# Nanobody edits against a Saccharothrix acyl carrier protein

The target is an acyl carrier protein from Saccharothrix.

Target sequence: MSVEIVNAISTVIRELIPEYEGDIDLSSNFEEMGVDSLSRVDLVVALEREFSVTIPDSVLAELTTVGDLVAFVESAETAGSVAR

Starting nanobody, numbered sequentially along the chain: QVQLVESGGGLVQAGGSLRLACIASGRISDDYNMAWFRQAPGKEREFVAAIKLSLNLPYYGESVKGRFTISRDNAKNTVYLQMNRLKPEDTAVYFCAAARKGYLSVYGPENWAFWGQGTQVTVSS

In silico complex, binder last:
């Protein structure tokens, strides 16, 4: 699950910031990678669609690393899961 | 200053469960994040779990995901780590940590300002 979400984030970041050549992992900071506020919105929209989650603006303001976004998506999927 | 006290460590057989508690001496506002790290002999501190209190957002290390649950007591300055299906490789000293929220990653131990004394968890095979 985390690997799938990290890969999706990486794919979108490579498309949005093609000049970024560094590694993308859970500790990666959006600002340091050059993901500005507009690019962050595009990233969030892509993840909302792929993983069927909603990321409110108040939450987005507090998500600064790739790991933050991964954690939110995983938490949202767990909260929406039907117990067996 | 925030003082943190861990409790709940001990000896348990593989497959068993333990629940750790981290009790803060001051009031922990939603401006703080809390975490658990662990350190086995001869190893560096390893990220276990964290919670961003303002978002009630949990984070887990890959090796504990699905087995451990971090949570907060809304009525108290206490953060819990429920550890299920324990394995011998979970044997370590477990440390509670706190920091004011910011832009830093939750994963690095260098990003945390306040630390408890640690509690030993030993999982026998």
């Amino acid at each position: 699950m985390s690997v799938e979400i990290v890969n999706a984030i990486s794919t979108v970041i490579r498309e949005l910031i093609p000049e970024y050549e560094g590694d993308i992992d859970l500790s990666s900071n959006f600002e340091e990678m050059g993901v500005d506020s507009l690019s962050r919105v595009d990233l969030v929209v892509a993840l909302e669609r792929e993983f069927s989650v909603t990321i409110p603006d108040s939450v987005l303001a507090e998500l600064t690393t790739v790991g933050d976004l991964v954690a939110f998506v995983e938490s949202a999927e767990t909260a929406g899961s039907v117990a067996r | 200053q925030v003082q943190l006290v861990e409790s709940g460590g001990g000896l348990v057989q593989a497959g068993g469960s333990l629940r750790l508690a981290c009790i803060a001496s001051g009031r922990i506002s939603d401006d703080y994040n809390m975490a658990w790290f662990r350190q086995a002999p001869g190893k560096e501190r390893e990220f276990v779990a964290a919670i961003k209190l303002s978002l009630n957002l949990p984070y887990y290390g890959e090796s504990v995901k699905g087995r451990f649950t971090i949570s907060r007591d809304n009525a108290k300055n206490t953060v819990y780590l429920q550890m299920n299906r324990l394995k011998p490789e979970d044997t370590a000293v477990y440390f509670c940590a706190a920091a004011r929220k910011g832009y830093l990653s939750v994963y690095g131990p260098e990003n945390w300002a306040f630390w408890g004394q640690g509690t030993q968890v030993t999982v026998s095979s």

All structures here are computational predictions, and each effect is calculated at the modelled interface, not measured.

## Asn33 to Asp, Leu55 to Ile

With aspartate in place of the binder's Asn33 and isoleucine in place of Leu55, computed binding goes up. Position 33, in CDR1, makes no lasting target contact in either form. In CDR2, Ile55 lies against target Val59 and Glu62 as leucine did, keeping a nonpolar side chain on this helical patch. Binder Pro58 gains contact with target Ser75, while binder Lys52 loses its salt bridge to target Asp68. Neither edit can be credited alone, and the candidate becomes the reference.

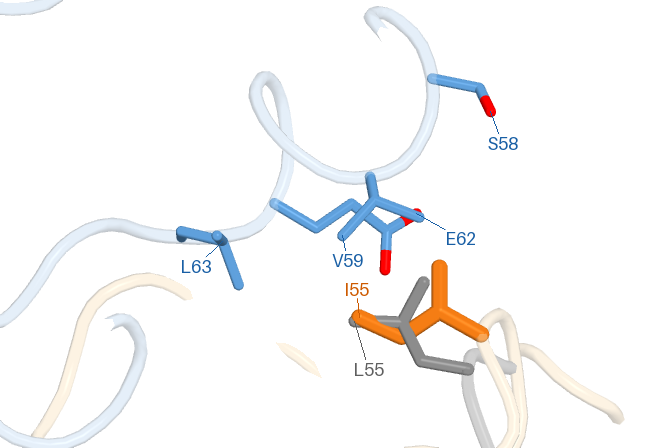
Isoleucine in place of Leu55 near target Val59 and Glu62, with the old side chain gray, the new one orange and target residues blue. Only one of the repeated predictions is pictured each time, with dashes for its possible hydrogen bonds; the text follows the consensus of the predictions, so the two can differ.

## Ser54 to Leu, Ala99 to Arg, Tyr103 to Pro

This candidate has leucine in place of Ser54, arginine in place of Ala99 and proline in place of Tyr103, and computed binding rises. Position 54 trades a hydrogen bond to target Glu62 for packing against it. Position 99, in CDR3, has no persistent contact before or after.

Pro103 keeps the packing and backbone hydrogen bond with target Thr64 but loses a backbone bond to target Asn29. Binder Ser105 also loses its bond to target Ser27. Added packing or a stiffer CDR3 may outweigh these losses. All three edits carry forward.

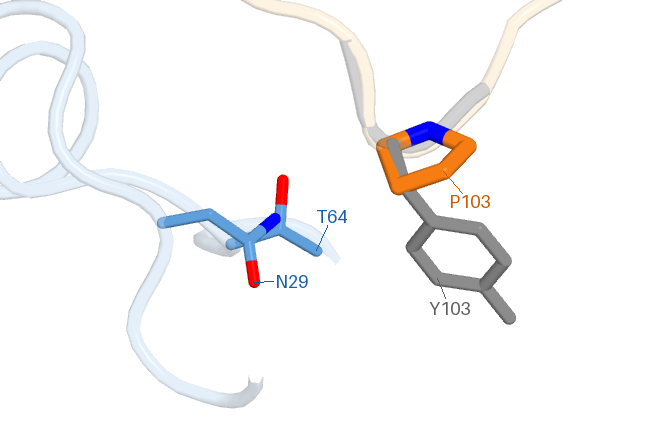
Proline in place of Tyr103, with target Asn29 and Thr64.

## Leu104 to Asn, Trp112 to Phe, Ala113 to Asp

Asparagine in place of Leu104, phenylalanine in place of Trp112 and aspartate in place of Ala113 send computed binding sharply down. None of these CDR3 positions holds a steady target contact in the reference, and the candidate has no reliable docked structure. Contacts do not explain the drop, though a change in loop shape could. The reference stands.

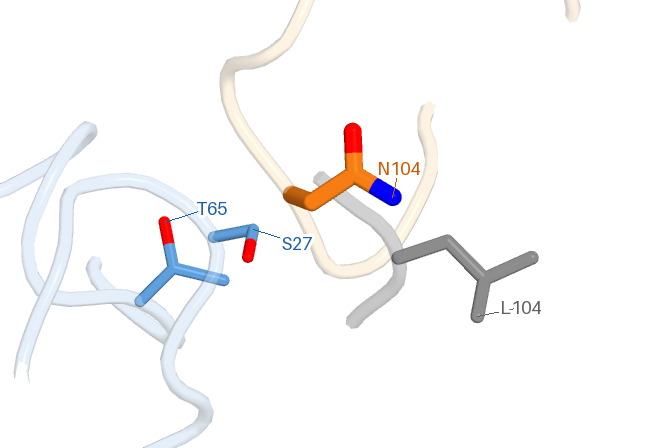
Asparagine in place of Leu104, with target Ser27 and Thr65.

## Leu104 to Asn, Gly108 to Asp, Trp112 to Phe

Computed binding goes up with asparagine in place of Leu104, aspartate in place of Gly108 and phenylalanine in place of Trp112. None touches the target consistently, but binder Ser105 regains its hydrogen bond to target Ser27, suggesting an indirect effect on CDR3. The preceding candidate shares two of these edits, so its drop probably reflects Asp113, the absence of Asp108, or both. This candidate becomes the reference.

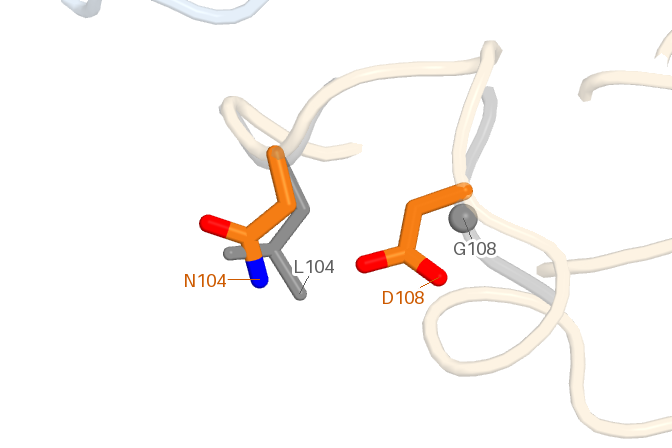
Asparagine in place of Leu104 and aspartate in place of Gly108, with no target residue close enough to draw.

## Ile55 to Asp, Pro58 to Phe, Pro103 to Glu

With aspartate in place of Ile55, phenylalanine in place of Pro58 and glutamate in place of Pro103, computed binding falls steeply. The candidate cannot be placed with confidence. Asp55 would put a negative charge where isoleucine meets target Val59 and the acidic Glu62. Removing both prolines may also loosen the backbone that meets target Ser75 and Thr64. The edits are dropped.

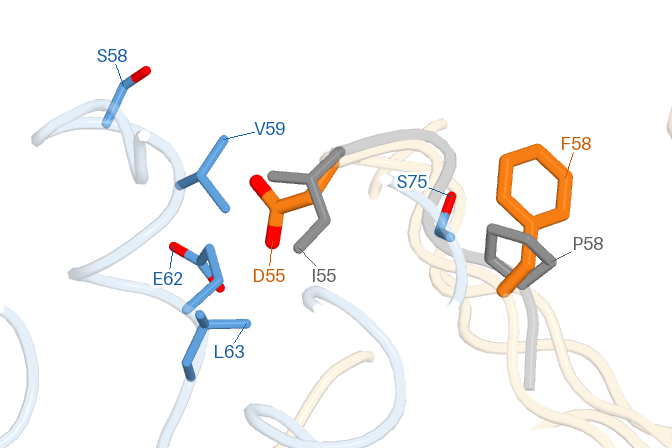
Aspartate in place of Ile55 and phenylalanine in place of Pro58, overlaid on the reference pose near target Val59, Glu62 and Ser75.

## Lys52 to Asn, Pro103 to Tyr, Asn104 to Asp

Asparagine in place of Lys52, tyrosine in place of Pro103 and aspartate in place of Asn104 lower computed binding greatly. No dependable pose emerges. Lys52 only grazes target Glu62 and Asp68, but removing its charge while adding an aspartate may weaken attraction to this acidic surface. Tyrosine at 103 bonded to target Thr64 in earlier designs, so it is not clearly to blame. The reference is unchanged.

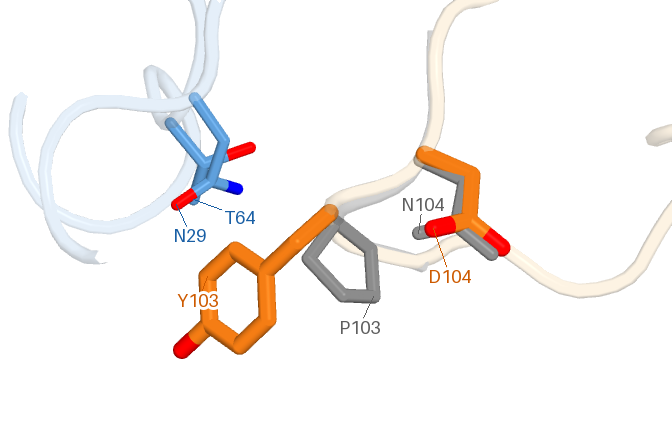
Tyrosine in place of Pro103 and aspartate in place of Asn104, overlaid on the reference pose near target Asn29 and Thr64.

## Tyr59 to Asn, Pro103 to His

The candidate carries asparagine in place of Tyr59 and histidine in place of Pro103, and computed binding goes far down. In the reference, Tyr59 of CDR2 hydrogen-bonds to target Asp68 and rests on both Asp68 and Ala71. Asparagine is probably too short to do both jobs, and His103 may disturb the contact with target Thr64. The pose is too uncertain to confirm either idea, and neither edit is kept.

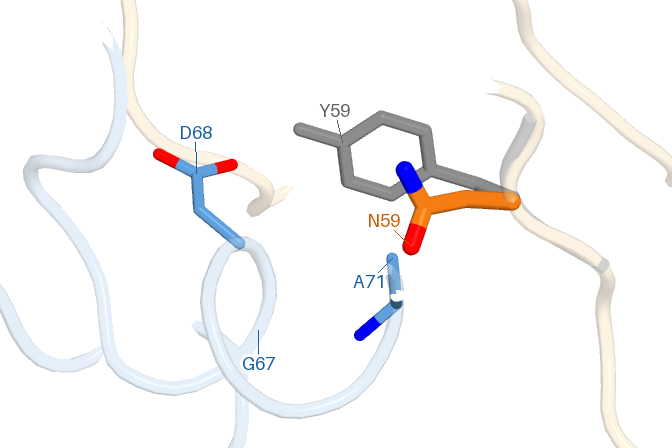
Asparagine in place of Tyr59, overlaid on the reference pose near target Gly67, Asp68 and Ala71.

## Ile55 to Lys, Leu57 to Tyr, Tyr107 to Lys

A large fall in computed binding follows lysine in place of Ile55, tyrosine in place of Leu57 and lysine in place of Tyr107. The model finds no convincing placement. In the reference, Ile55 covers target Val59 and Glu62, Leu57 covers target Ala71 and Phe72, and Tyr107 covers target Leu26 and Gly67. These patches are largely nonpolar and may suit lysine poorly despite the target's acidity. The reference stays.

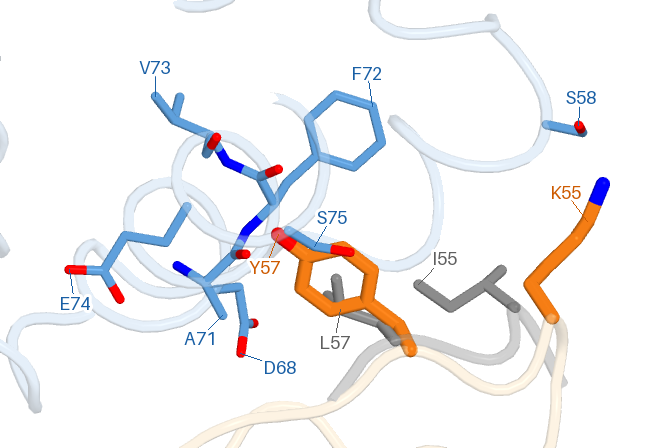
Tyrosine in place of Leu57 and lysine in place of Ile55, overlaid on the reference pose near target Ser58, Ala71 and Phe72.

## Ile55 to Met, Ser105 to Arg, Tyr107 to Phe

Methionine in place of Ile55, arginine in place of Ser105 and phenylalanine in place of Tyr107 bring computed binding down markedly. The docking is unreliable, so the new contacts are unknown. Methionine keeps position 55 nonpolar but is more flexible, arginine may be too large for serine's place against target Ser27, and phenylalanine lacks tyrosine's hydroxyl. The candidate is set aside.

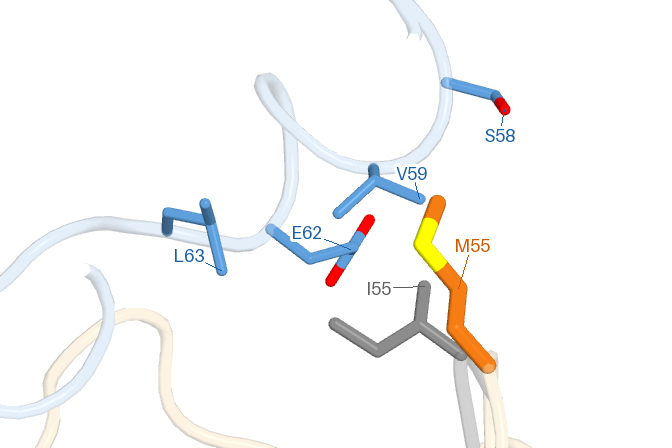
Methionine in place of Ile55, overlaid on the reference pose near target Val59 and Glu62.

## Pro58 to Leu, Tyr59 to Arg, Ser105 to Ala

Computed binding drops heavily with leucine in place of Pro58, arginine in place of Tyr59 and alanine in place of Ser105. No trustworthy complex is predicted. Arginine could in principle pair with target Asp68, but it may not replace the ring's packing on target Ala71. Alanine has no hydroxyl to offer target Ser27, and Pro58's fit against target Ser75 is also at stake. None of the edits is retained.

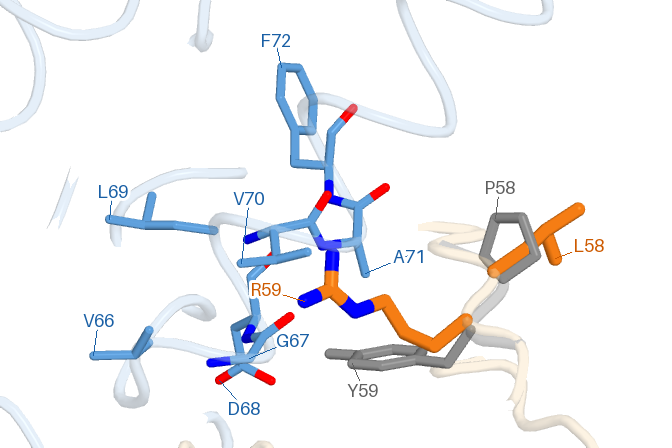
Arginine in place of Tyr59 and leucine in place of Pro58, overlaid on the reference pose near target Asp68 and Ala71.

## Leu54 to His, Pro103 to Trp

With histidine in place of Leu54 and tryptophan in place of Pro103, computed binding goes down by a wide margin. Yet His54 still lies against target Glu62 and adds a hydrogen bond to it, while Trp103 preserves both the backbone bond and the packing with target Thr64. These contacts do not account for the decline, and the extra bond is no guarantee of improvement. The reference holds.

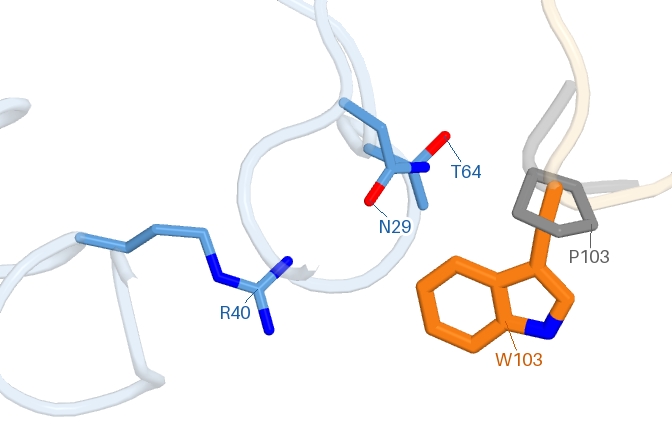
Tryptophan in place of Pro103, with target Asn29, Arg40 and Thr64.

## Leu57 to Met, Tyr107 to Phe

Methionine in place of Leu57 and phenylalanine in place of Tyr107 cut computed binding substantially. Met57 keeps target Ala71 and Phe72 and also reaches Leu63 and Asp68, while binder Lys101 gains packing on target Glu62. Phe107, however, retains target Leu26 but loses Gly67, and binder Ser105 loses its hydrogen bond to target Ser27. A weaker CDR3 hold may outweigh the broader CDR2 contact. Both edits are discarded.

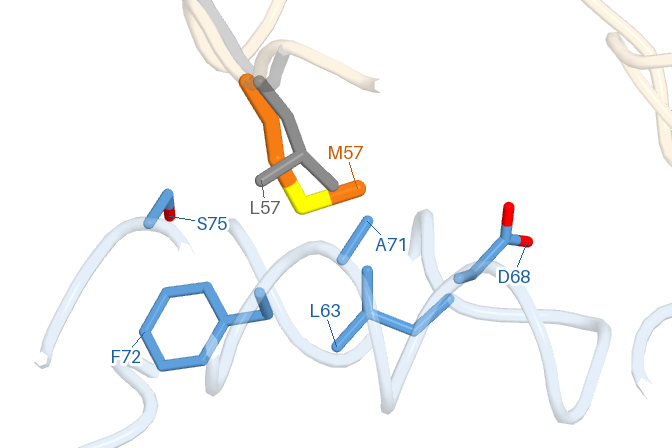
Methionine in place of Leu57, with target Leu63, Asp68, Ala71 and Phe72.

## Lys52 to Leu, Lys101 to Arg

This candidate puts leucine in place of Lys52 and arginine in place of Lys101, and computed binding plunges. Its position on the target is unresolved. In the reference, Lys101 of CDR3 forms a salt bridge with target Glu62. Arginine keeps the charge but may not reproduce the geometry, and Leu52 removes a positive charge near target Glu62 and Asp68. Either could matter, and the reference remains.

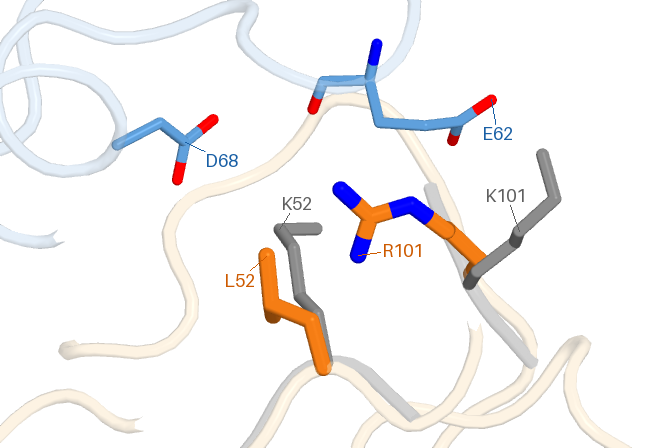
Arginine in place of Lys101 and leucine in place of Lys52, overlaid on the reference pose near target Glu62 and Asp68.

## Lys52 to His, Pro58 to Leu

Computed binding goes down with histidine in place of Lys52 and leucine in place of Pro58. His52 hydrogen-bonds to and presses against target Glu62, which lysine only brushed, and binder Lys101 adds packing there too. Leu58 gives up proline's contact with target Ser75 and only skims Ala71. Losing that contact, proline's rigidity or lysine's charge may cost more than the new contacts return. The edits are not adopted.

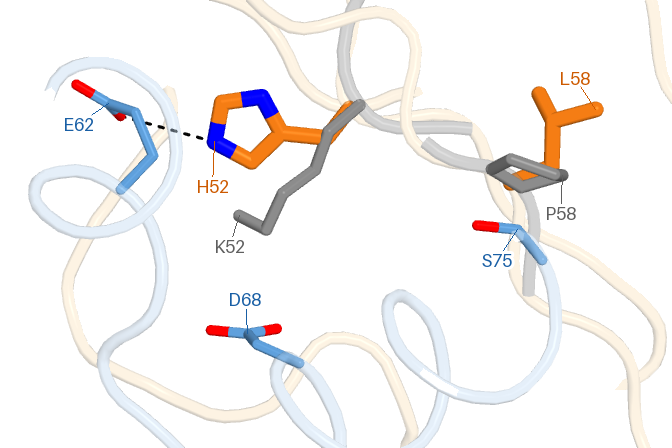
Histidine in place of Lys52 and leucine in place of Pro58, with target Glu62, Asp68 and Ser75.

## Leu57 to Ser, Pro58 to Ile

Serine in place of Leu57 and isoleucine in place of Pro58 take computed binding far below the reference. The predicted pose is not reliable. Small, polar serine would probably leave target Ala71 and Phe72 uncovered, while isoleucine removes the backbone restraint next to target Ser75. Both reference residues stay.

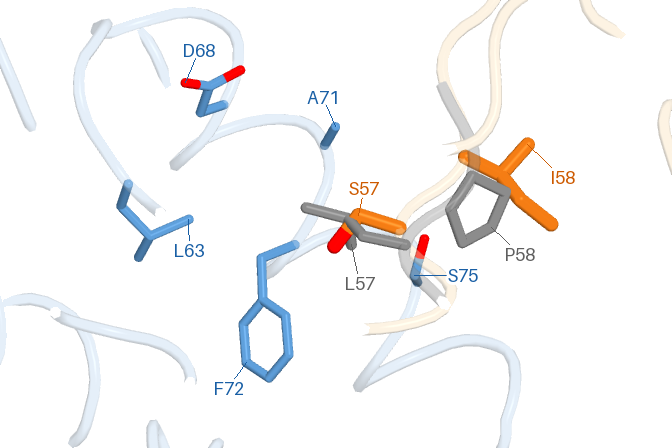
Serine in place of Leu57 and isoleucine in place of Pro58, with target Ala71, Phe72 and Ser75.

## Leu54 to Arg, Leu57 to Lys, Tyr59 to Arg

With arginine in place of Leu54, lysine in place of Leu57 and arginine in place of Tyr59, computed binding declines sharply. No well-defined complex results. Target Glu62 and Asp68 might seem to invite positive charges, but the replaced residues pack on them and on Ala71 and Phe72. Added charge apparently does not make up for that fit, and the reference is kept.

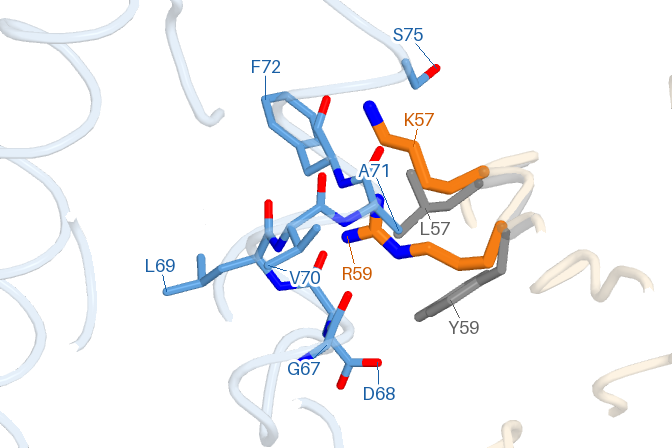
Lysine in place of Leu57 and arginine in place of Tyr59, overlaid on the reference pose near target Asp68, Ala71 and Phe72.

## Lys52 to Tyr, Pro103 to Ile

Tyrosine in place of Lys52 and isoleucine in place of Pro103 produce a large drop in computed binding. The model again settles on no clear pose. Tyrosine removes the charge near target Glu62 and Asp68, and branched isoleucine may shift the backbone that bonds to target Thr64. Their effects cannot be separated, and neither is carried forward.

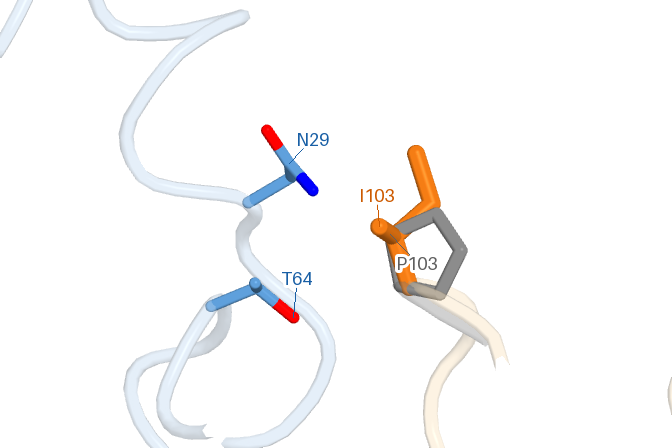
Isoleucine in place of Pro103, overlaid on the reference pose near target Asn29 and Thr64.

## Leu57 to Ile, Ser105 to Ala, Tyr107 to Phe

Computed binding falls a long way with isoleucine in place of Leu57, alanine in place of Ser105 and phenylalanine in place of Tyr107. Although the edits look conservative, the candidate lacks a credible pose. Isoleucine branches differently over target Ala71 and Phe72, and the other two edits strip hydroxyls from the CDR3 segment facing target Leu26 and Ser27. These small changes may add up. The reference stands.

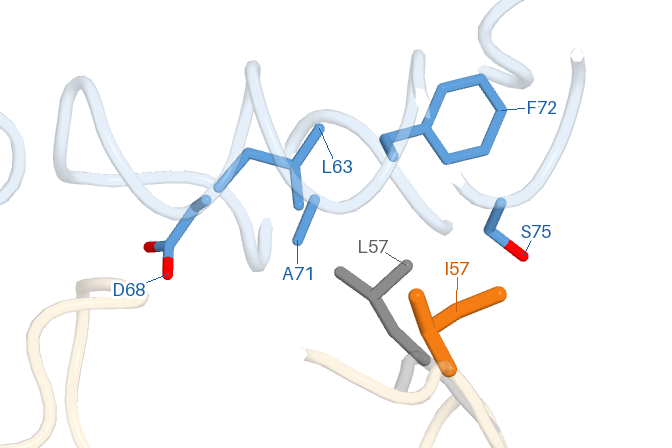
Isoleucine in place of Leu57, overlaid on the reference pose near target Ala71 and Phe72.

## Ser105 to Asp, Tyr107 to His

With aspartate in place of Ser105 and histidine in place of Tyr107, computed binding goes steeply down. Asp105 only grazes target Ser27, where serine packed and hydrogen-bonded. His107 keeps no steady contact, giving up target Leu26 and Gly67. The loss of both footholds plausibly explains the result, and the edits are dropped.

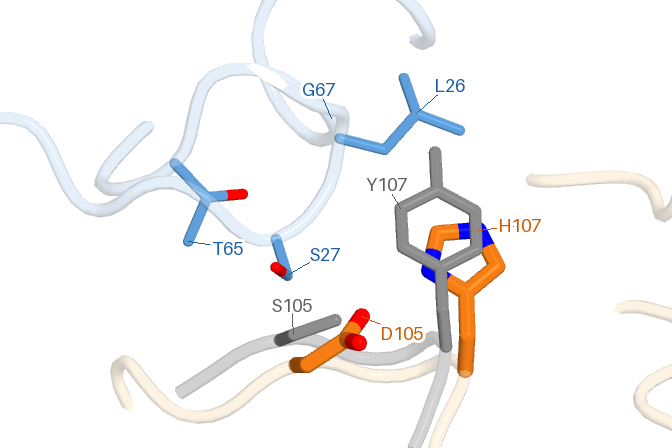
Histidine in place of Tyr107 and aspartate in place of Ser105, with target Leu26, Ser27 and Gly67.

## The resulting design

The best design is the fourth candidate, which differs from the start by Asp33, Leu54, Ile55, Arg99, Pro103, Asn104, Asp108 and Phe112. Its computed binding is far above the starting nanobody's, and its predicted interface is moderately confident.

Final sequence: QVQLVESGGGLVQAGGSLRLACIASGRISDDYDMAWFRQAPGKEREFVAAIKLLINLPYYGESVKGRFTISRDNAKNTVYLQMNRLKPEDTAVYFCAARRKGPNSVYDPENFAFWGQGTQVTVSS

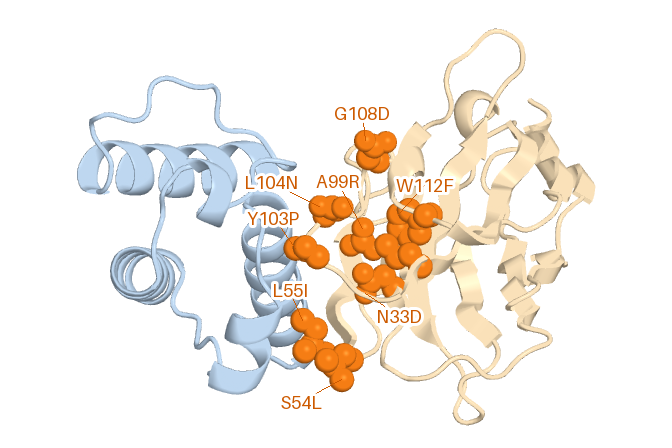
The whole final complex, with the target pale blue, the binder pale orange and side chains that differ from the start as orange spheres.

## What this target wants from a binder

On the target's helices, the predictions favor close packing by CDR2. Binder Leu54 and Ile55 supply branched nonpolar side chains against target Glu62, with Ile55 also covering Val59. Binder Leu57 covers target Ala71 and Phe72, Pro58 meets target Ser75, and Tyr59 offers both a ring and a hydrogen bond to target Asp68.

Along the target's loops, they favor a CDR3 with proline at 103 against Thr64, a small hydroxyl side chain at 105 for Ser27, and tyrosine at 107 over Leu26 and the neighboring helical Gly67.

Lysines suit particular sites: binder Lys101 pairs with target Glu62, and framework Lys65 pairs with target Glu74 and bonds to Ser2. The binder's own Glu62 also bonds to target Ser2, though it sits near the like charge of target Glu74.

The predictions disfavor candidates that put charges at the packing positions, remove the prolines or Lys52, or lose the hydroxyls at 105 and 107. Extra contacts alone do not ensure higher computed binding. Because every candidate combines edits, these preferences are inferences from combinations, not isolated effects.